# A helical minibinder against a DUF2059 protein

The surface that this binder covered was mostly helical, with hydrophobic and charged side chains lying side by side. It belonged to the target, a DUF2059 domain-containing protein from Chryseobacterium sp. Leaf180.

The target sequence: MLFCQKTNPDIFNKITAEVANFKVDTSAVPQDRLIAEIIELRQAKGRFNNNEAIVFKISEDHSKGNLTADKAKNMETFFTIGKGKTWLDNAVMRIYRTLFTLSEIEKLTRFYRSSAGQKFAEMIVDGLKKGHAKAMIKNN

The starting minibinder, 68 residues long: DDDDDDDDRKRRRRYLKKTIYLIIETAKEILKKLGLGDLAGLLEKSVIIDFVFDFKKMNELDDLEKNQ

Every structure and every verdict on binding came from prediction; nothing was measured. In each trial, a script made substitutions in the best design so far, the parent sequence.

## The two binder helices

Trial 1, Asp50Glu in the binder's second helix, scored about level with the parent sequence. The acidic side chain grew longer, but neither design could be placed reliably on the target.

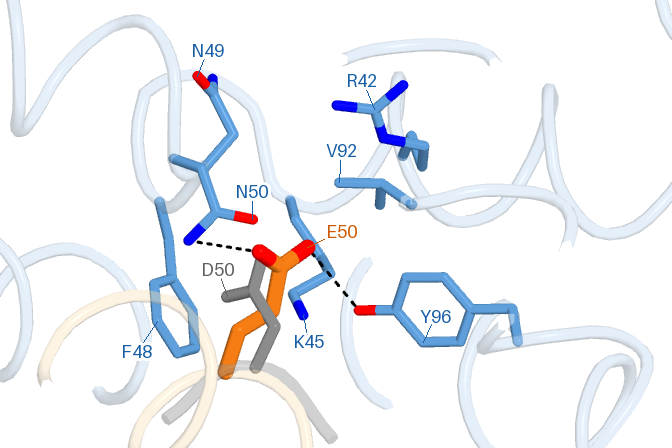
Asp50Glu is shown near target Lys45, Asn50 and Tyr96, with the old side chain gray, the new one orange and target residues blue. In every panel, a dashed line is a polar contact in that particular model; only those that persist from model to model count as bonds in the text.

Trial 2 combined Ala27Ile and Leu31Lys in the first helix with Lys45Arg in the second, and predicted binding hardly moved. There was still no dependable complex to interpret.

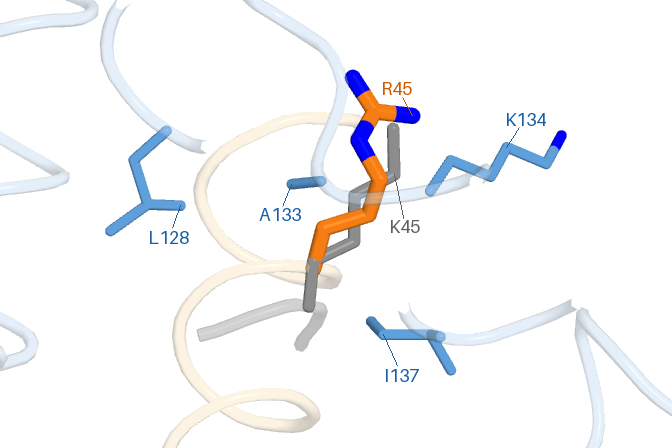
Lys45Arg is shown with target Leu128, Ala133, Lys134 and Ile137.

Trial 3, Arg13Lys in the first helix, was expected to leave affinity much as it was. The positive charge stayed, and the binder's position remained uncertain.

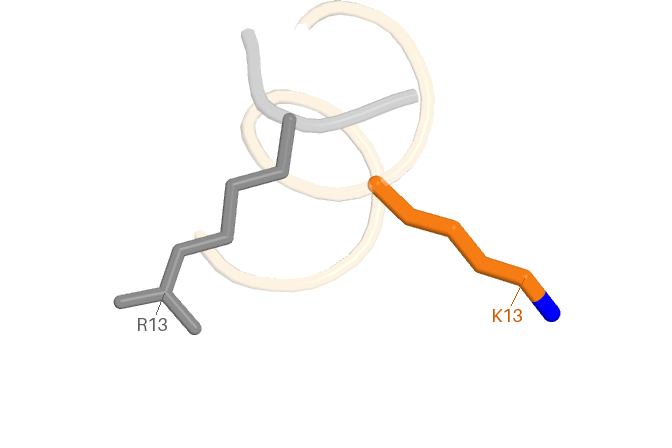
Arg13Lys is shown with the old binder overlaid on the new pose and no target residue close enough to draw.

Trial 4 brought Tyr15Lys and Thr19Met to the first helix and Ser46Met to the second, and scored much like the parent sequence. The flexible, hydrophobic methionines came with no defined interface.

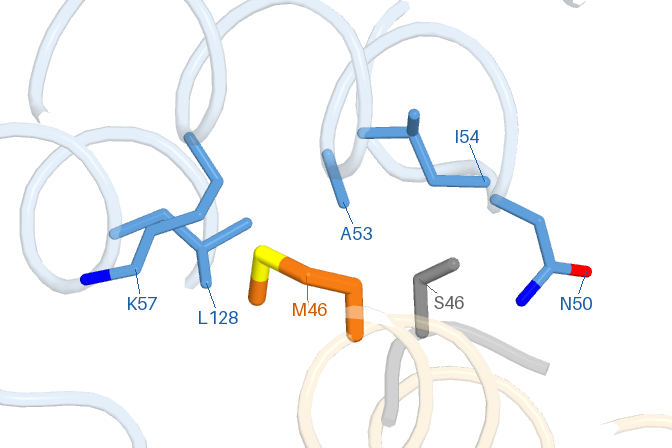
Ser46Met is shown near target Asn50, Ala53 and Leu128.

With Leu22Ile in trial 5, the prediction was essentially unchanged. Moving a side-chain branch in the first helix left the docking unresolved, and the starting design remained the parent sequence.

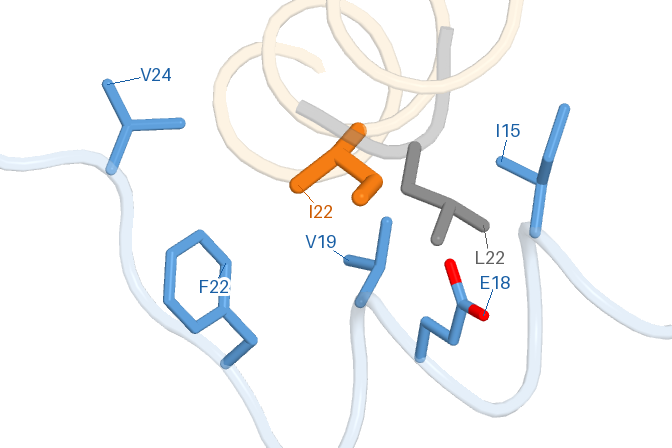
Leu22Ile is shown near target Glu18, Val19 and Phe22.

## Around target Ile54 and Ile15

In trial 6, Leu42Phe was predicted to bind better. Where the leucine design had no reliable placement, Phe42 in the second helix rested against target Ala53, Ile54 and Lys57. The broad ring probably covered these hydrophobic groups, including the lysine's hydrocarbon stem, more fully. This variant became the parent sequence.

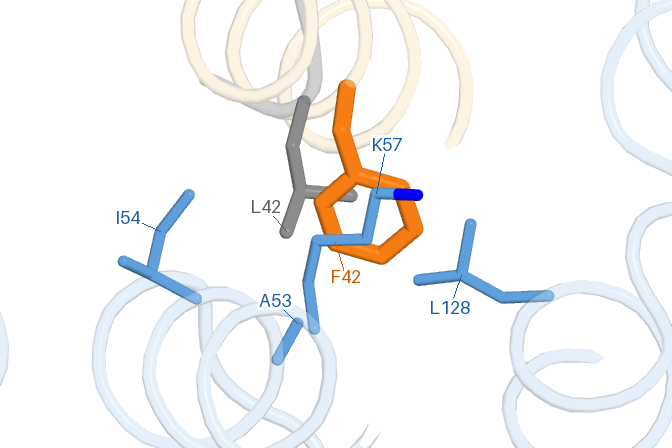
Leu42Phe is shown with target Ala53, Ile54, Lys57 and Leu128.

Trial 7, Leu34Tyr in the first helix, scored below the parent sequence, though with some doubt, and was dropped. Tyrosine kept leucine's contacts with target Ile11 and Ile15 and added Lys14. Elsewhere, binder Ile23 reached target Val24 while binder Leu39 left target Lys57, a trade that did not clearly explain the result.

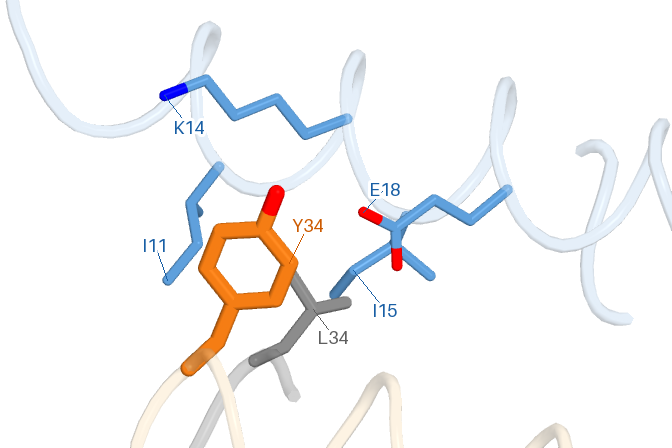
Leu34Tyr is shown with target Ile11, Lys14, Ile15 and Glu18.

## Polar groups at target Asn50 and Lys45

Ser46Asn, in trial 8, was expected to reduce affinity. The serine had made a hydrogen bond to target Asn50; with asparagine, the binder no longer docked convincingly. The larger amide may have fitted poorly there. The earlier methionine offered no test of that idea, since its parent sequence had no defined interface to lose.

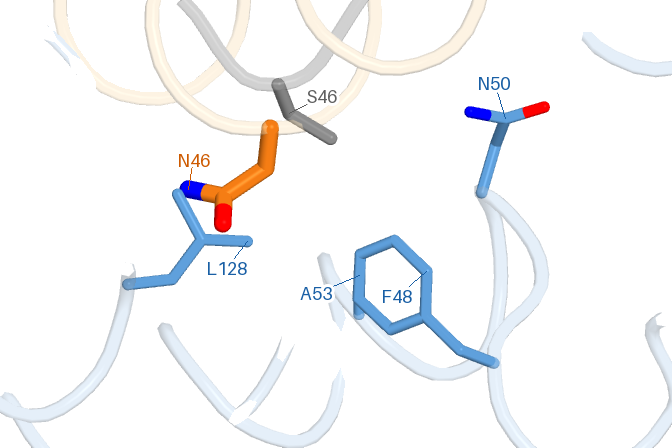
Ser46Asn is shown with target Phe48, Asn50, Ala53 and Leu128.

Trial 9 made Asp54Ile in the second helix, and the modelled interface deteriorated. The aspartate had formed a salt bridge with target Lys45 and hydrogen bonds with target Tyr96 and Tyr112. Isoleucine's side chain could supply neither, plausibly explaining why the placement became uncertain. The binder kept both Ser46 and Asp54.

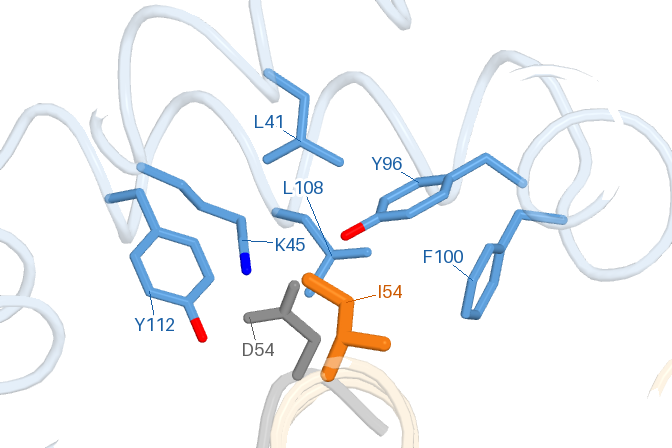
Asp54Ile is shown near target Lys45, Tyr96 and Tyr112.

## Hydrophobic patches at target Trp87, Phe111 and Phe22

Trial 10 joined Ile23Val and Thr26Gln in the first helix with Val47Leu in the second, and scored above the parent sequence. Val23 retained isoleucine's contacts with target Ala91 and Ile95 and added Trp87. Gln26, longer than threonine, reached target Val24 as well as Phe22. Leu47 settled against target Asn50, whereas valine had only grazed Asn50 and Ile95. Binder Arg12 also gained a hydrogen bond to the backbone of target Leu99. A closer overall fit seemed likely, but no single substitution could take the credit. All three were carried forward.

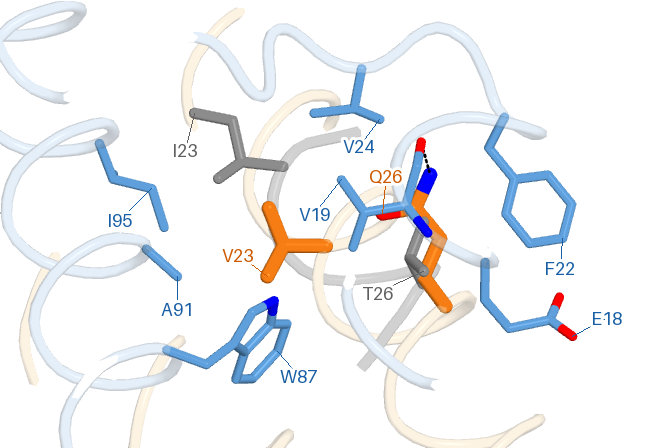
Thr26Gln and Ile23Val are shown near target Phe22, Val24, Trp87, Ala91 and Ile95.

Lys57Asp, in the second helix, was predicted to bind far worse in trial 11. The binder's lysine had lain against target Leu108, Phe111 and Phe120, and the variant had no trustworthy placement. Lysine's long stem apparently served as a hydrophobic surface, whereas aspartate would shorten that reach and bring a negative charge to an oily patch. Lysine stayed.

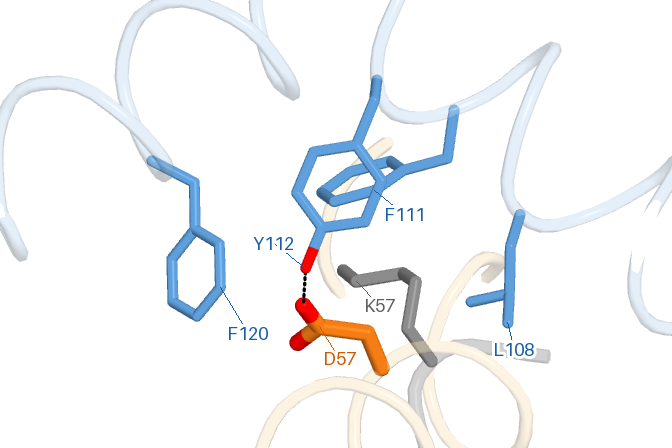
Lys57Asp is shown with target Leu108, Phe111, Tyr112 and Phe120.

Trial 12 made Ile30Phe in the first helix, and the modelled interface improved greatly. Isoleucine had touched only target Glu18; phenylalanine also reached Val19, Phe22, Met75 and Phe78. The ring appeared to fill a hydrophobic hollow between separate stretches of the target chain. Binder Thr19 gained target Thr98 and Leu99, and binder Ile24 gained target Trp87, although Gln26 lost target Val24. This became the parent sequence.

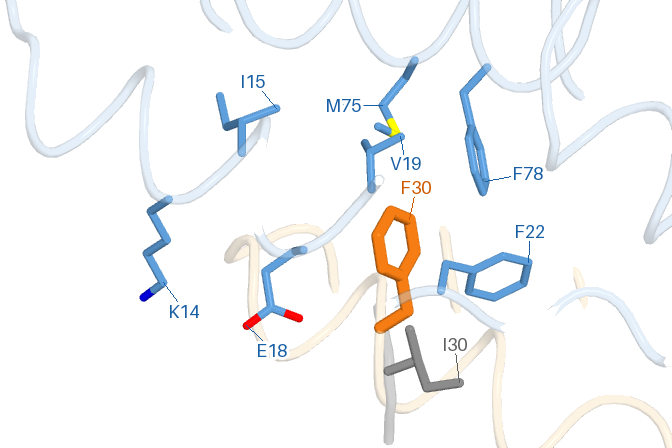
Ile30Phe is shown near target Glu18, Val19, Phe22, Met75 and Phe78.

## The surface near target Tyr96 and Phe100

Trial 13 combined Asp38Ala, Phe51Glu and Met58Phe in the second helix and scored far below the parent sequence. Asp38 had only brushed target Lys57, but Phe51 had covered target Val92, Ile95 and Tyr96, and Met58 had met target Phe100, Glu104 and Leu108. The variant could not be positioned reliably and was discarded. Putting a charge on Phe51's hydrophobic patch was a likely cause, though it was never tested alone.

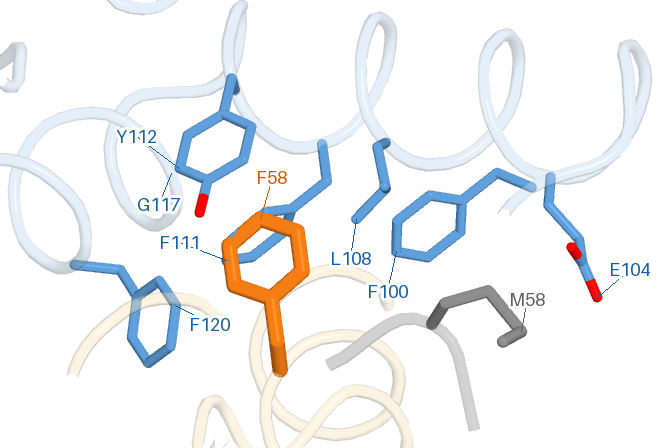
Met58Phe is shown near target Phe100, Glu104 and Leu108, with the variant overlaid on the earlier design's pose.

## The first binder helix and its neighbours

Trial 14 tried Leu34Tyr with Phe30 now present, and the variant was predicted to bind worse. Leucine had contacted target Ile15 and Glu18, with a backbone hydrogen bond to Lys71; tyrosine lay against target Phe78 instead. Binder Leu22, Gln26 and Phe30 found new contacts, while Thr19, Ile20 and Val23 lost target Thr98, Ile95 and Ala91, respectively. The bulkier ring may have displaced the helix, and it was not kept.

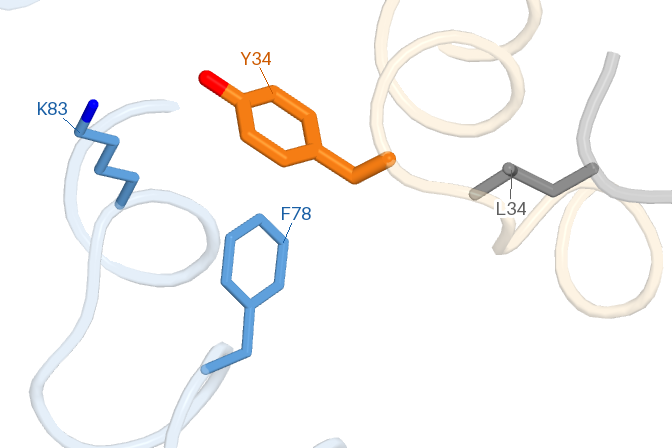
Leu34Tyr is shown with target Phe78 and Lys83, with the old binder overlaid on the new pose.

Arg12Tyr, Ile20Phe and Leu34Ile, together in trial 15, were expected to reduce affinity sharply. Tyr12 had no stable partner, giving up arginine's salt bridge to target Glu104 and hydrogen bond to the Leu99 backbone. Phe20 met target Ile95, as isoleucine had, and Ile34 retained only target Glu18. Binder Leu43 and Lys56 gained contacts, but Thr19, Ile24 and Ala27 lost some. The first helix seemed to loosen, with no one substitution demonstrably responsible, and the parent sequence stood.

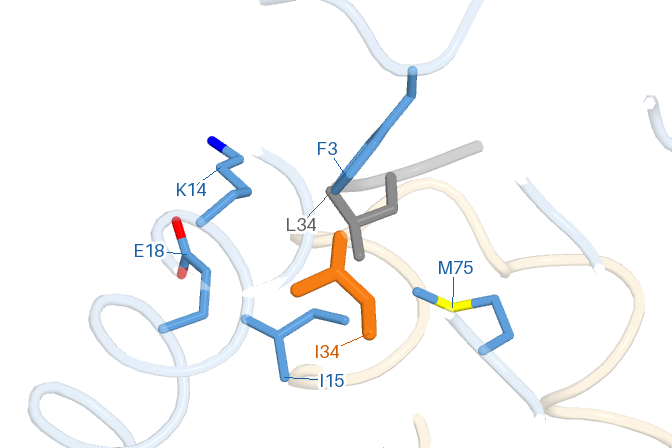
Leu34Ile is shown near target Ile15, Glu18 and Met75.

## Along target Leu128 and Ile137

Trial 16 made Ser46Asn, Ile49Met and Phe51Ile in the second helix, and the modelled interface deteriorated greatly. Ser46 had a backbone hydrogen bond to target Asn50 and leaned on Leu128; asparagine merely skimmed that area. Met49 lost isoleucine's hold on target Leu128, Ala133, Met136 and Ile137. Ile51 kept target Ile95 and Tyr96 but lost Val92. Binder Lys45 and Leu47 also shed contacts, although Asp54 gained packing against target Tyr96. The thinner hydrophobic coverage probably mattered, and none of these substitutions was kept.

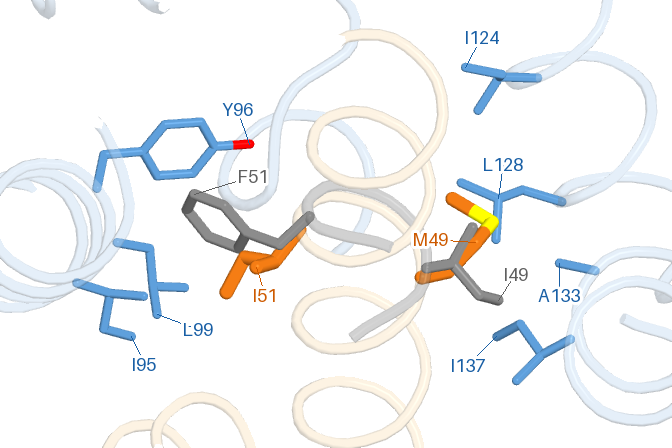
Phe51Ile and Ile49Met are shown near target Ile95, Tyr96, Leu128 and Ile137.

Trial 17, with Leu31Ile, Phe42Ile and Ile48Asn, scored far below the parent sequence. Ile31 lost leucine's faint touch on target Met75. Ile42 kept target Ala53, Ile54 and Lys57 but missed Leu128, and polar Asn48 gave up isoleucine's contact with target Ile137. The binder shifted, gaining contacts at target Phe22 and Phe79 and losing others at Trp87, Ala91 and Thr98. Reduced packing along the second helix may have allowed the move, but the substitutions were not separated.

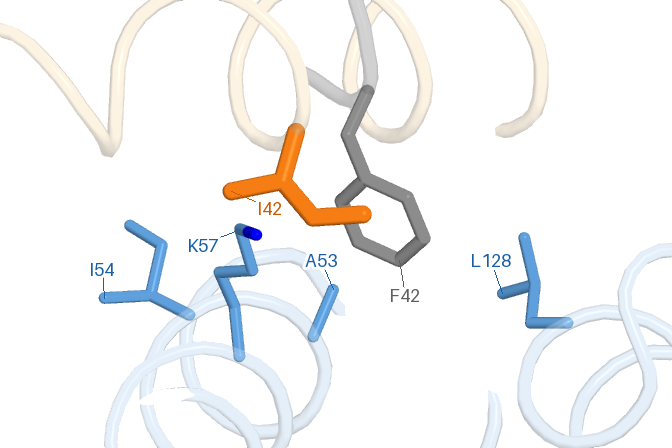
Phe42Ile is shown with target Ala53, Ile54, Lys57 and Leu128.

## The whole interface

The best design came from trial 12 and carried Ile23Val, Thr26Gln, Ile30Phe, Leu42Phe and Val47Leu. It was predicted to bind far better than the start, through a confidently modelled interface.

Its sequence: DDDDDDDDRKRRRRYLKKTIYLVIEQAKEFLKKLGLGDLAGFLEKSLIIDFVFDFKKMNELDDLEKNQ

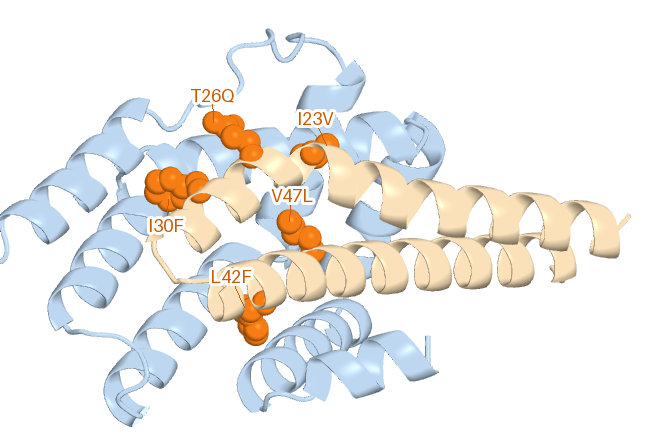
The whole complex is shown with the target pale blue, the binder pale orange and the side chains that differ from the start as orange spheres.

The predictions favored phenylalanine at binder positions 30 and 42, each supported by a single substitution. One ring lay among target Val19, Phe22, Met75 and Phe78, and the other spanned target Ala53, Ile54, Lys57 and Leu128. Single substitutions also supported keeping the binder's acidic Asp54 for target Lys45, Tyr96 and Tyr112, its long Lys57 for the patch around target Phe111, its small Ser46 beside target Asn50, and its aliphatic Leu34.

Evidence from grouped substitutions was less direct. It favored binder Val23, Gln26 and Leu47 as a set, hydrophobic Ile48, Ile49 and Phe51, and a positive Arg12 facing target Glu104. The predictions argued against tyrosine at binder position 34, asparagine at 46, a hydrophobic replacement for the acid at 54 and a short acid at 57, and more tentatively against polar or charged side chains at 48 and 51.